Q: The target is a Streptococcus hydrolase: MQFVFDIDGTICFDRFQIDARIKAILKDAANYGHQISFASARSYRDCIDVLGQELSQKTVIGLNGGLAYKAGELILEKPMNHRAFDLALYYCHRYQLPYFVDDDFNYAHHLEQFIPFIHSVDPLKLAKEVGVEDLKHPIKMVVFFGNHLDKIAEVSHHLAKLEQLDITFHDDESCLYLNPKEVTKSSTIQELFDHDFVAFGNDRNDIAMFQAAVYSVQVGDFADLSPFADTQVLLRQDYHQAVADKIHETFEKFRA

The starting minibinder is: MDLDFDPEERKEFKKFLKDLLRKRIVTFKGKNGREKPHILDEDGRLIEEDNPEEALEEFLEEYL

A model of the two together, with the target as the first chain:
């Protein structure tokens, strides 16, 4: 059976490491006849440290489906439309908006002020910060509005008219997330795999993946995901062991 | 491109695009081993171009 795991909030709870008990059962998947893959909002470069040497060589879907790596090599990318990217850059120039842009491994940014977002990027310093003009295949862009909240509607409207982007507003960060149109964890999973899969997830970006999976395991209690989960692991005391036990139980359930 | 730009916004956008596309002109070795200018096409592919400034002007006229 193919298994697909979300990372943050599903198997990793501190952004830095996966508990040794969870890692041990994941590494044992082949003894059950299973293959494991990961699907994350992070870029692959930002998953390498958390997954470690062995697990980072599996299929890793990053940027919510915008890219996939296998054996440390890029096997799929879904760049945003280049004209939509250029229009977004125009608005960042016109209104002096900070931004961050990912391609398949590298990134560009124009963060004039210290924005906490940059601290989570490339913790192993494996990638290059490049000039925005040097990005050939931009995948995901974040635009920060700060004191320019009155510009969100105009910028969103013009970007949306191109019908090339999935645009999400994050009011807690006062920013727009720009992703390629109709690219999700689920769409990329279905492109990579022509067979059934079991999914583990915790959040809104896992709903479509759960709908497409033959069996779905929710970690935590996010209410909007619960209707699509076949079973649940609550994050109570000793929850690392509870997650490891649920993975083991689910590996046994689908044993070849 | 079907945007709700007034004439001043369209002019500003065209100027920005021209400057951006010039920065994307890169020099790589061509088929004969000499360094030659390359531009990005609509699909993000590098195309060897002997006269990149003229090609960019033609592209901008078709783009806008």
């Amino acid at each position: 059976m193919q298994f697909v795991f979300d990372i943050d909030g599903t198997i990793c709870f501190d952004r830095f490491q996966i508990d040794a008990r969870i890692k041990a059962i994941l590494k044992d998947a082949a003894n059950y006849g299973h293959q494991i893959s990961f699907a994350s909002a992070r870029s692959y470069r930002d998953c390498i440290d958390v997954l470690g040497q062995e697990l980072s060589q599996k299929t890793v879907i990053g940027l919510n489906g915008g890219l996939a790596y296998k054996a440390g090599e890029l096997i799929l990318e879904k760049p945003m439309n280049h004209r939509a990217f250029d229009l977004a850059l125009y608005y960042c120039h016109r209104y002096q908006l900070p931004y961050f842009v990912d391609d398949d491994f590298n990134y560009a940014h124009h963060l004039e002020q210290f924005i906490p977002f940059i601290h989570s990027v490339d913790p192993l310093k494996l990638a290059k910060e490049v000039g925005v003009e040097d990005l050939k295949h931009p995948i995901k862009m974040v635009v920060f509005f700060g004191n320019h909240l009155d510009k969100i509607a105009e910028v969103s409207h013009h970007l949306a008219k191109l019908e090339q982007l999935d645009i999400t507003f994050h009011d807690d960060e006062s920013c727009l997330y720009l992703n390629p149109k109709e690219v999700t964890k689920s769409s990329t999973i279905q492109e990579l795999f022509d067979h059934d899969f079991v999914a583990f997830g915790n959040d809104r970006n896992d709903i479509a993946m759960f709908q497409a999976a033959v069996y779905s395991v929710q970690v935590g209690d996010f209410a909007d995901l619960s209707p699509f989960a076949d079973t649940q692991v609550l994050l109570r005391q000793d929850y690392h062991q509870a997650v490891a036990d649920k993975i083991h139980e689910t590996f046994e359930k689908f044993r070849a | 491109m079907d945007l709700d730009f007034d004439p001043e916004e369209r002019k500003e956008f065209k100027k920005f695009l021209k400057d951006l596309l010039r920065k994307r002109i890169v020099t790589f070795k061509g088929k004969n081993g000499r360094e030659k200018p390359h531009i990005l096409d609509e699909d993000g592919r590098l195309i060897e171009e002997d006269n990149p400034e003229e090609a960019l002007e033609e592209f901008l006229e078709e783009y806008l």

A: Every structure and binding effect here is a computed prediction, not a measurement.

Q: The first trial changes the binder's phenylalanine 16 to glutamine and glutamate 42 to methionine. Phe16, in helix 1, lies against target Leu89, Tyr90 and His93, while loop residue Glu42 forms a salt bridge with target Arg83. Does this weaken the binder's hold?

A: Yes, the predicted hold is far weaker, with no reliable placement on the target. Losing an aromatic contact, a charge pair or both could be responsible.

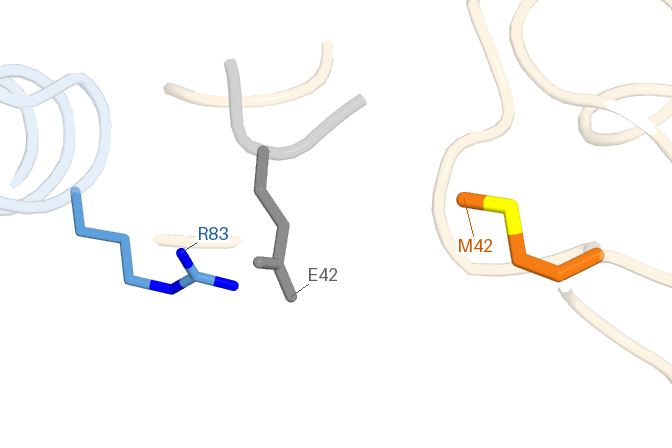
Glutamate 42 to methionine near target Arg83, overlaid on the earlier pose, with the old side chain gray, the new orange and the target blue. Each close-up shows one of several predicted models, with close polar atoms joined by dashes; the text follows the consensus of the predictions, so the two can differ.

Q: Briefly, how about glutamate 9 to asparagine with phenylalanine 16 to tyrosine? Glu9, also in helix 1, pairs with target Arg94 but sits near the like-charged Glu154.

A: Predicted binding suffers greatly, again without a dependable pose. Asparagine gives up the charge pair, and Phe16's site may dislike polar groups, though neither change is tested alone.

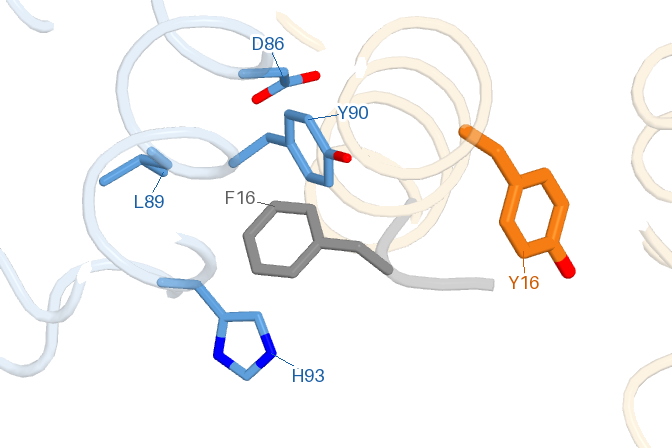
Phenylalanine 16 to tyrosine, overlaid on the earlier pose, with target Asp86, Leu89, Tyr90 and His93.

Q: Should threonine 27 to glutamate with isoleucine 47 to valine be avoided? Both are strand residues without lasting target contact.

A: Not necessarily; the pair is predicted to be about neutral. The replacements also stay off the target, and the starting design remains the template.

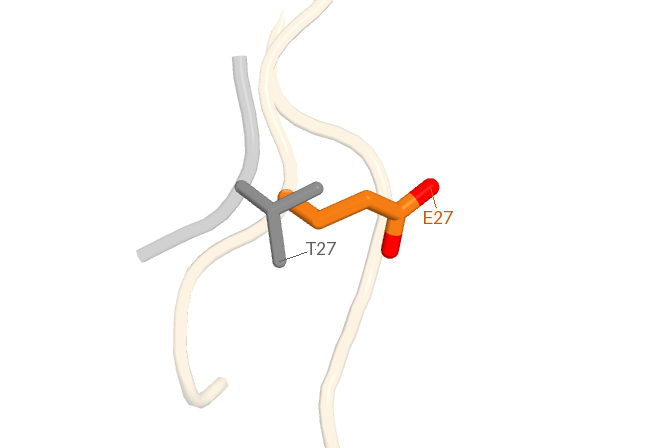
Threonine 27 to glutamate, with no target residue close enough to draw.

Q: Next come phenylalanine 13 to tyrosine, leucine 46 to tyrosine and tyrosine 63 to methionine. Phe13, in helix 1, touches target Leu87 and Tyr90; Leu46, in strand 3, grazes Lys136; Tyr63, in helix 2, rests on Arg83. What are they likely to do to binding?

A: Likely enhance it, so all three enter the template. Tyr13 and Met63 keep the same partners, while Tyr46 settles against target Lys136. A ring lying along the lysine's hydrocarbon chain may help, but the credit can't be divided.

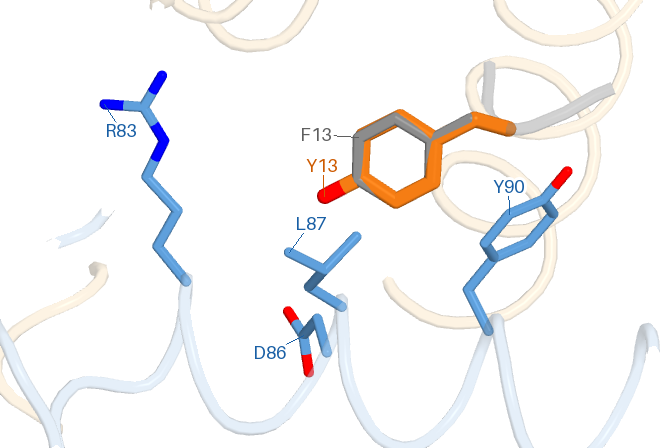
Phenylalanine 13 to tyrosine, with target Arg83, Asp86, Leu87 and Tyr90.

Q: Does leucine 21 to tyrosine with aspartate 43 to asparagine loosen the hold? Leu21, in helix 1, only brushes target Asp86, and loop residue Asp43 has no regular partner.

A: No, the predicted hold is about the same, and neither is kept. Tyr21 hydrogen-bonds to target Asp86 and Asn43 grazes His82, but binder Gly44 loses its backbone hydrogen bond to His137, perhaps offsetting the gain.

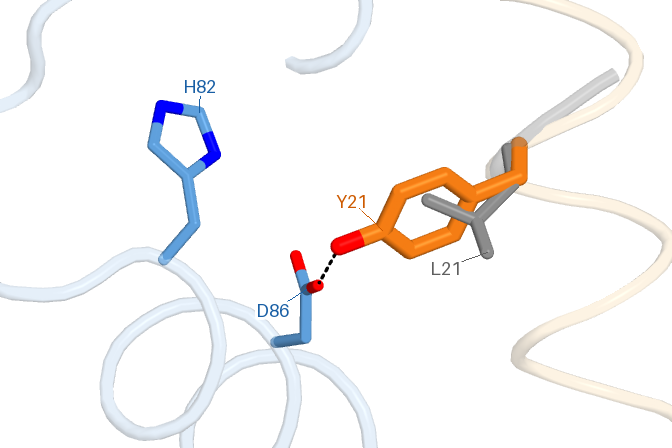
Leucine 21 to tyrosine, with target His82 and Asp86.

Q: Valine 26 to serine in strand 1 and glutamate 62 to methionine in helix 2, where neither original engages the target: any effect on binding?

A: Essentially none is predicted, probably because the replacements don't engage it either. The template stands.

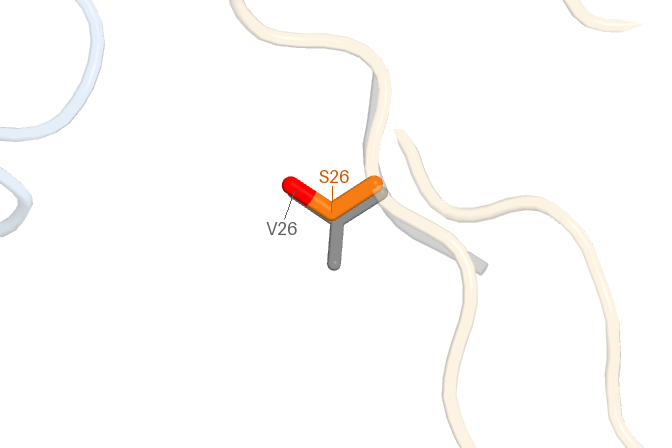
Valine 26 to serine, with no target residue within drawing range.

Q: Should leucine 3 to aspartate with arginine 24 to tyrosine be avoided? Leu3, in the opening loop, touches target Leu87. Arg24, in helix 1, makes a salt bridge with Asp86 and leans on Glu133.

A: Yes, predicted binding drops sharply, and the pose becomes uncertain. Putting a charge against a leucine and removing a positive partner from two acidic residues are both plausible causes.

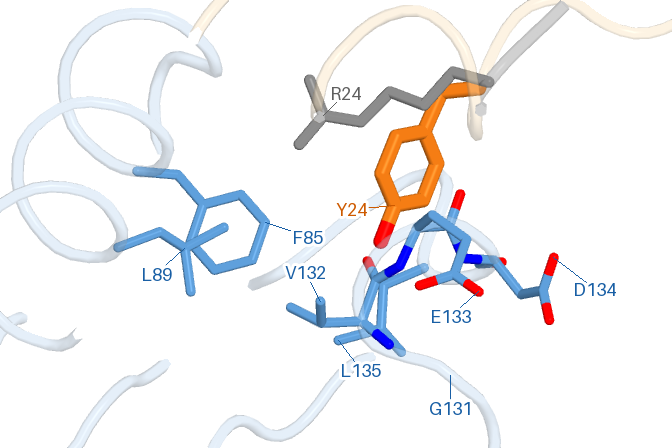
Arginine 24 to tyrosine, overlaid on the earlier pose, with target residues including Phe85, Leu89, Glu133 and Asp134.

Q: What are glutamate 49 to valine and methionine 63 to arginine likely to do? Glu49 is in a loop clear of the target, and Met63 rests on target Arg83.

A: Likely strengthen binding, and both join the template. Val49 stays clear, but Arg63 forms a salt bridge with target Asp86, touches His82 and Arg83, and hydrogen-bonds to Arg83 through its backbone. Binder Glu42 gains a backbone bond to Asn81, though the Glu9 salt bridge and Gly44 bond are lost. Arg63's new charge pair is the likeliest explanation.

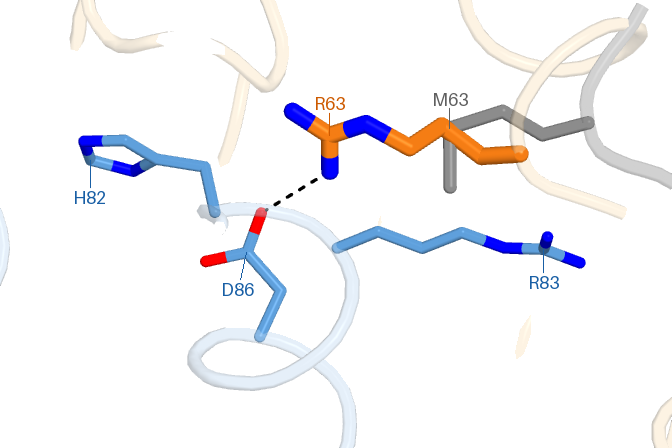
Methionine 63 to arginine, with target His82, Arg83 and Asp86.

Q: Does glutamate 42 to glutamine with glycine 44 to arginine reduce the hold? Glu42 now hydrogen-bonds to target Asn81 and His82 and touches Arg83. Gly44, in strand 3, skims His82 and His137.

A: Yes, the predicted hold is reduced, so the template stays. Arg44 reaches target Pro79, His82 and His137, but Gln42 disengages, and binder Leu40 and Arg63 stop nestling against His82 and Arg83, respectively. The bulky arginine may push the loop away, or Glu42's charge may be needed.

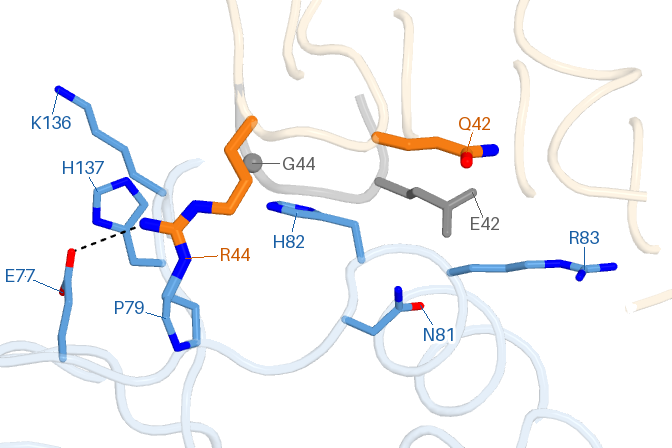
Glycine 44 to arginine and glutamate 42 to glutamine, with target residues including Pro79, Asn81, His82, Arg83 and His137.

Q: Briefly, what of phenylalanine 5 to leucine with aspartate 43 to asparagine? Phe5, in the opening loop, lies on target His158, and Asp43 now brushes Asn81.

A: Predicted binding improves, and both are carried forward. Each keeps its contact, while binder Tyr13 gains contact with target Asp86 and a hydrogen bond to Leu87's backbone. Binder Asp2 loses a backbone bond to Lys161. The smaller leucine may let helix 1 seat better, though its effect isn't isolated.

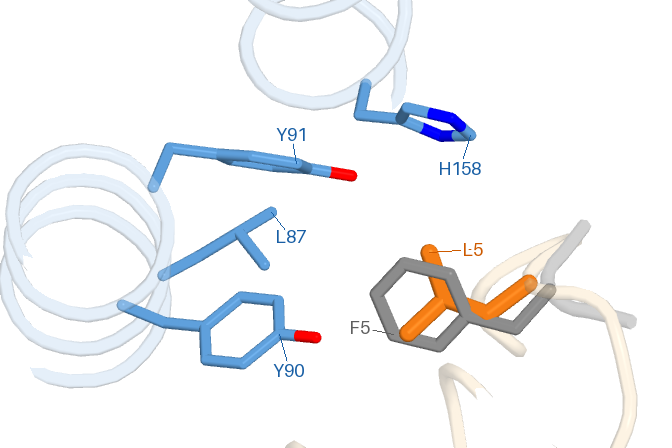
Phenylalanine 5 to leucine, with target Leu87, Tyr90, Tyr91 and His158.

Q: Should glutamate 35 to isoleucine in strand 2 with leucine 60 to valine in helix 2 be avoided? Neither original has a steady partner on the target.

A: No, the pair boosts predicted binding and enters the template. Neither replacement engages the target, so contacts don't explain the gain.

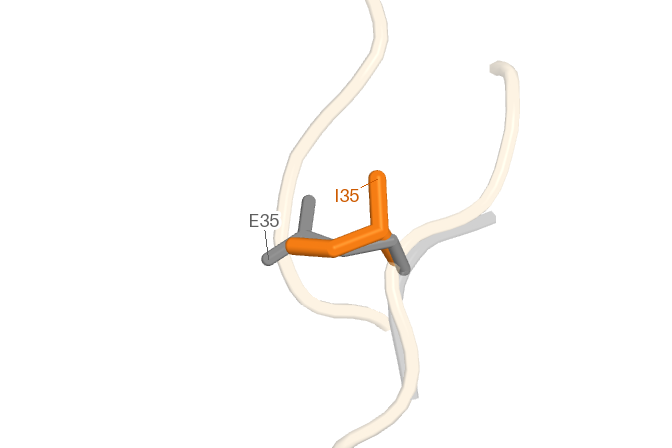
Glutamate 35 to isoleucine, with no target residue near enough to show.

Q: What's leucine 21 to tyrosine with arginine 63 to methionine likely to do? Leu21 grazes target Asp86, while Arg63 pairs with that aspartate and contacts Arg83.

A: Likely diminish binding greatly, so neither is kept. Tyr21 hydrogen-bonds to target Asp86, but Met63 retains only the backbone bond to Arg83. Binder Tyr13 loses its Asp86 contact and its bond to Leu87, and Glu42 its backbone bond to Asn81. The missing salt bridge probably contributes.

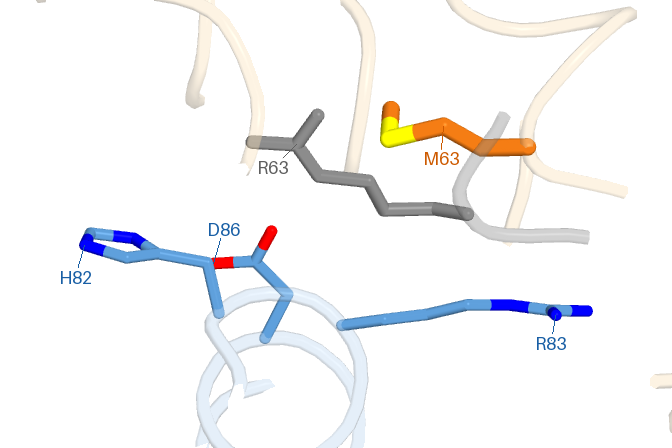
Arginine 63 to methionine, with target His82, Arg83 and Asp86.

Q: With Arg63 in place, does leucine 21 to tyrosine, beside target Asp86, weaken the hold when paired with isoleucine 47 to valine, away from the interface?

A: Yes, the predicted hold is much weaker, and the template stays. Tyr21 again bonds to target Asp86, and binder Glu9 and Lys23 gain salt bridges. But Leu5 leaves target His158, and Glu9 leaves Tyr90 and Tyr91. Both changes appeared in neutral trials earlier, so the cost seems to depend on context; perhaps Tyr21 shifts helix 1 in this template.

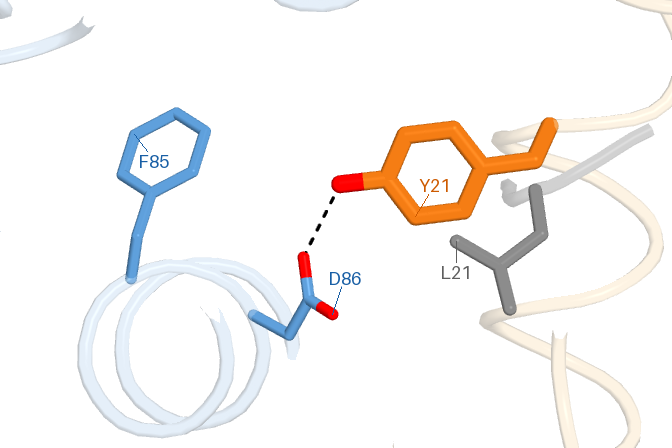
Leucine 21 to tyrosine, with target Phe85 and Asp86.

Q: Tyrosine 13 to lysine and glutamate 42 to aspartate: what happens to binding? Tyr13 touches target Asp86, Leu87 and Tyr90 and bonds to Leu87's backbone. Glu42 bonds to Asn81 and His82.

A: It is badly impaired in the prediction, and neither is adopted. Lys13 still touches target Leu87 and Tyr90, and Asp42 touches His82, but both positions lose their hydrogen bonds. Binder Met1 and Leu5 also lose contacts. Lysine may fill the ring's space poorly, and aspartate may be too short.

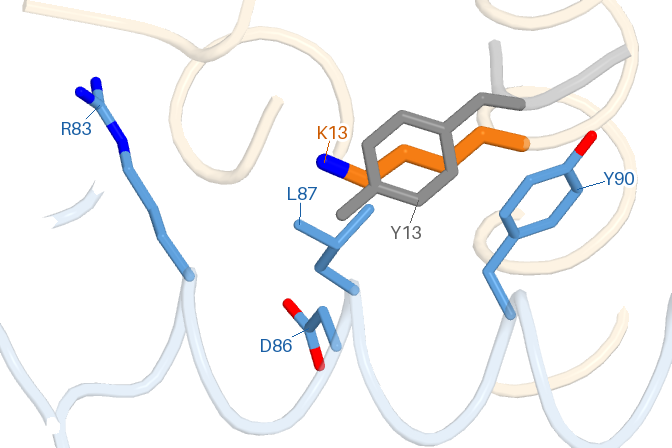
Tyrosine 13 to lysine, with target Arg83, Asp86, Leu87 and Tyr90.

Q: Should leucine 3 to valine with tyrosine 13 to tryptophan be avoided? Leu3 lies against target Leu87 and Leu162, and Tyr13 has the contacts just described.

A: Yes, predicted binding falls steeply. Val3 keeps its neighbors and adds target His158. Trp13 keeps its neighbors but lacks the bond to Leu87, and binder Glu42 loses its backbone bond to Asn81. The larger ring may fit poorly, though valine could share the blame.

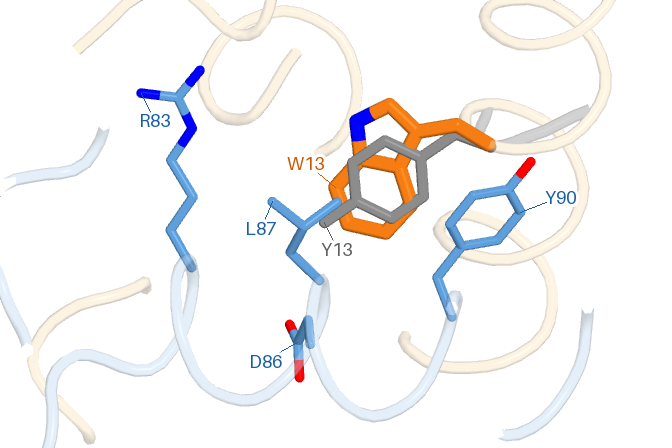
Tyrosine 13 to tryptophan, with target Arg83, Asp86, Leu87 and Tyr90.

Q: Which design is best overall?

A: The template from the eleventh trial, predicted to bind far better than the start, with a confidently modelled interface: MDLDLDPEERKEYKKFLKDLLRKRIVTFKGKNGRIKPHILDENGRYIEVDNPEEALEEFVEERL

It carries Leu5, Tyr13, Ile35, Asn43, Tyr46, Val49, Val60 and Arg63.

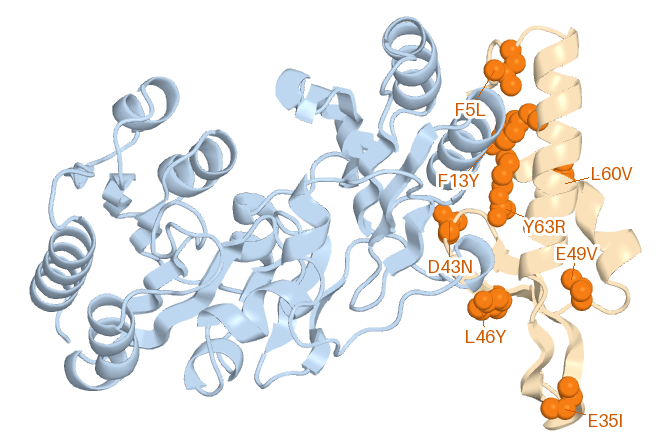
The final complex, with the target pale blue, the binder pale orange and side chains that differ from the start as orange spheres.

Q: What does this target want from a binder?

A: The predictions favor hydrophobic and aromatic cover for the target helix bearing Leu87, Leu89 and Tyr90, supplied by binder Leu3, Phe16, Leu20 and Tyr13, which also hydrogen-bonds to the target backbone. Binder Leu5 suits target His158, and Tyr46 suits Lys136.

Around that patch, they favor complementary charges: binder Arg24 and Arg63 for target Asp86, Asp4 for Lys161, and Glu12 for Arg94. Binder Glu42 anchors its loop at target Asn81 and His82.

They disfavor replacing Phe16, Arg24 or Glu42, putting aspartate at 3, lysine or tryptophan at 13, or adding tyrosine at 21 to the final template. These cautions all come from combined changes, so blame for any single residue remains an inference.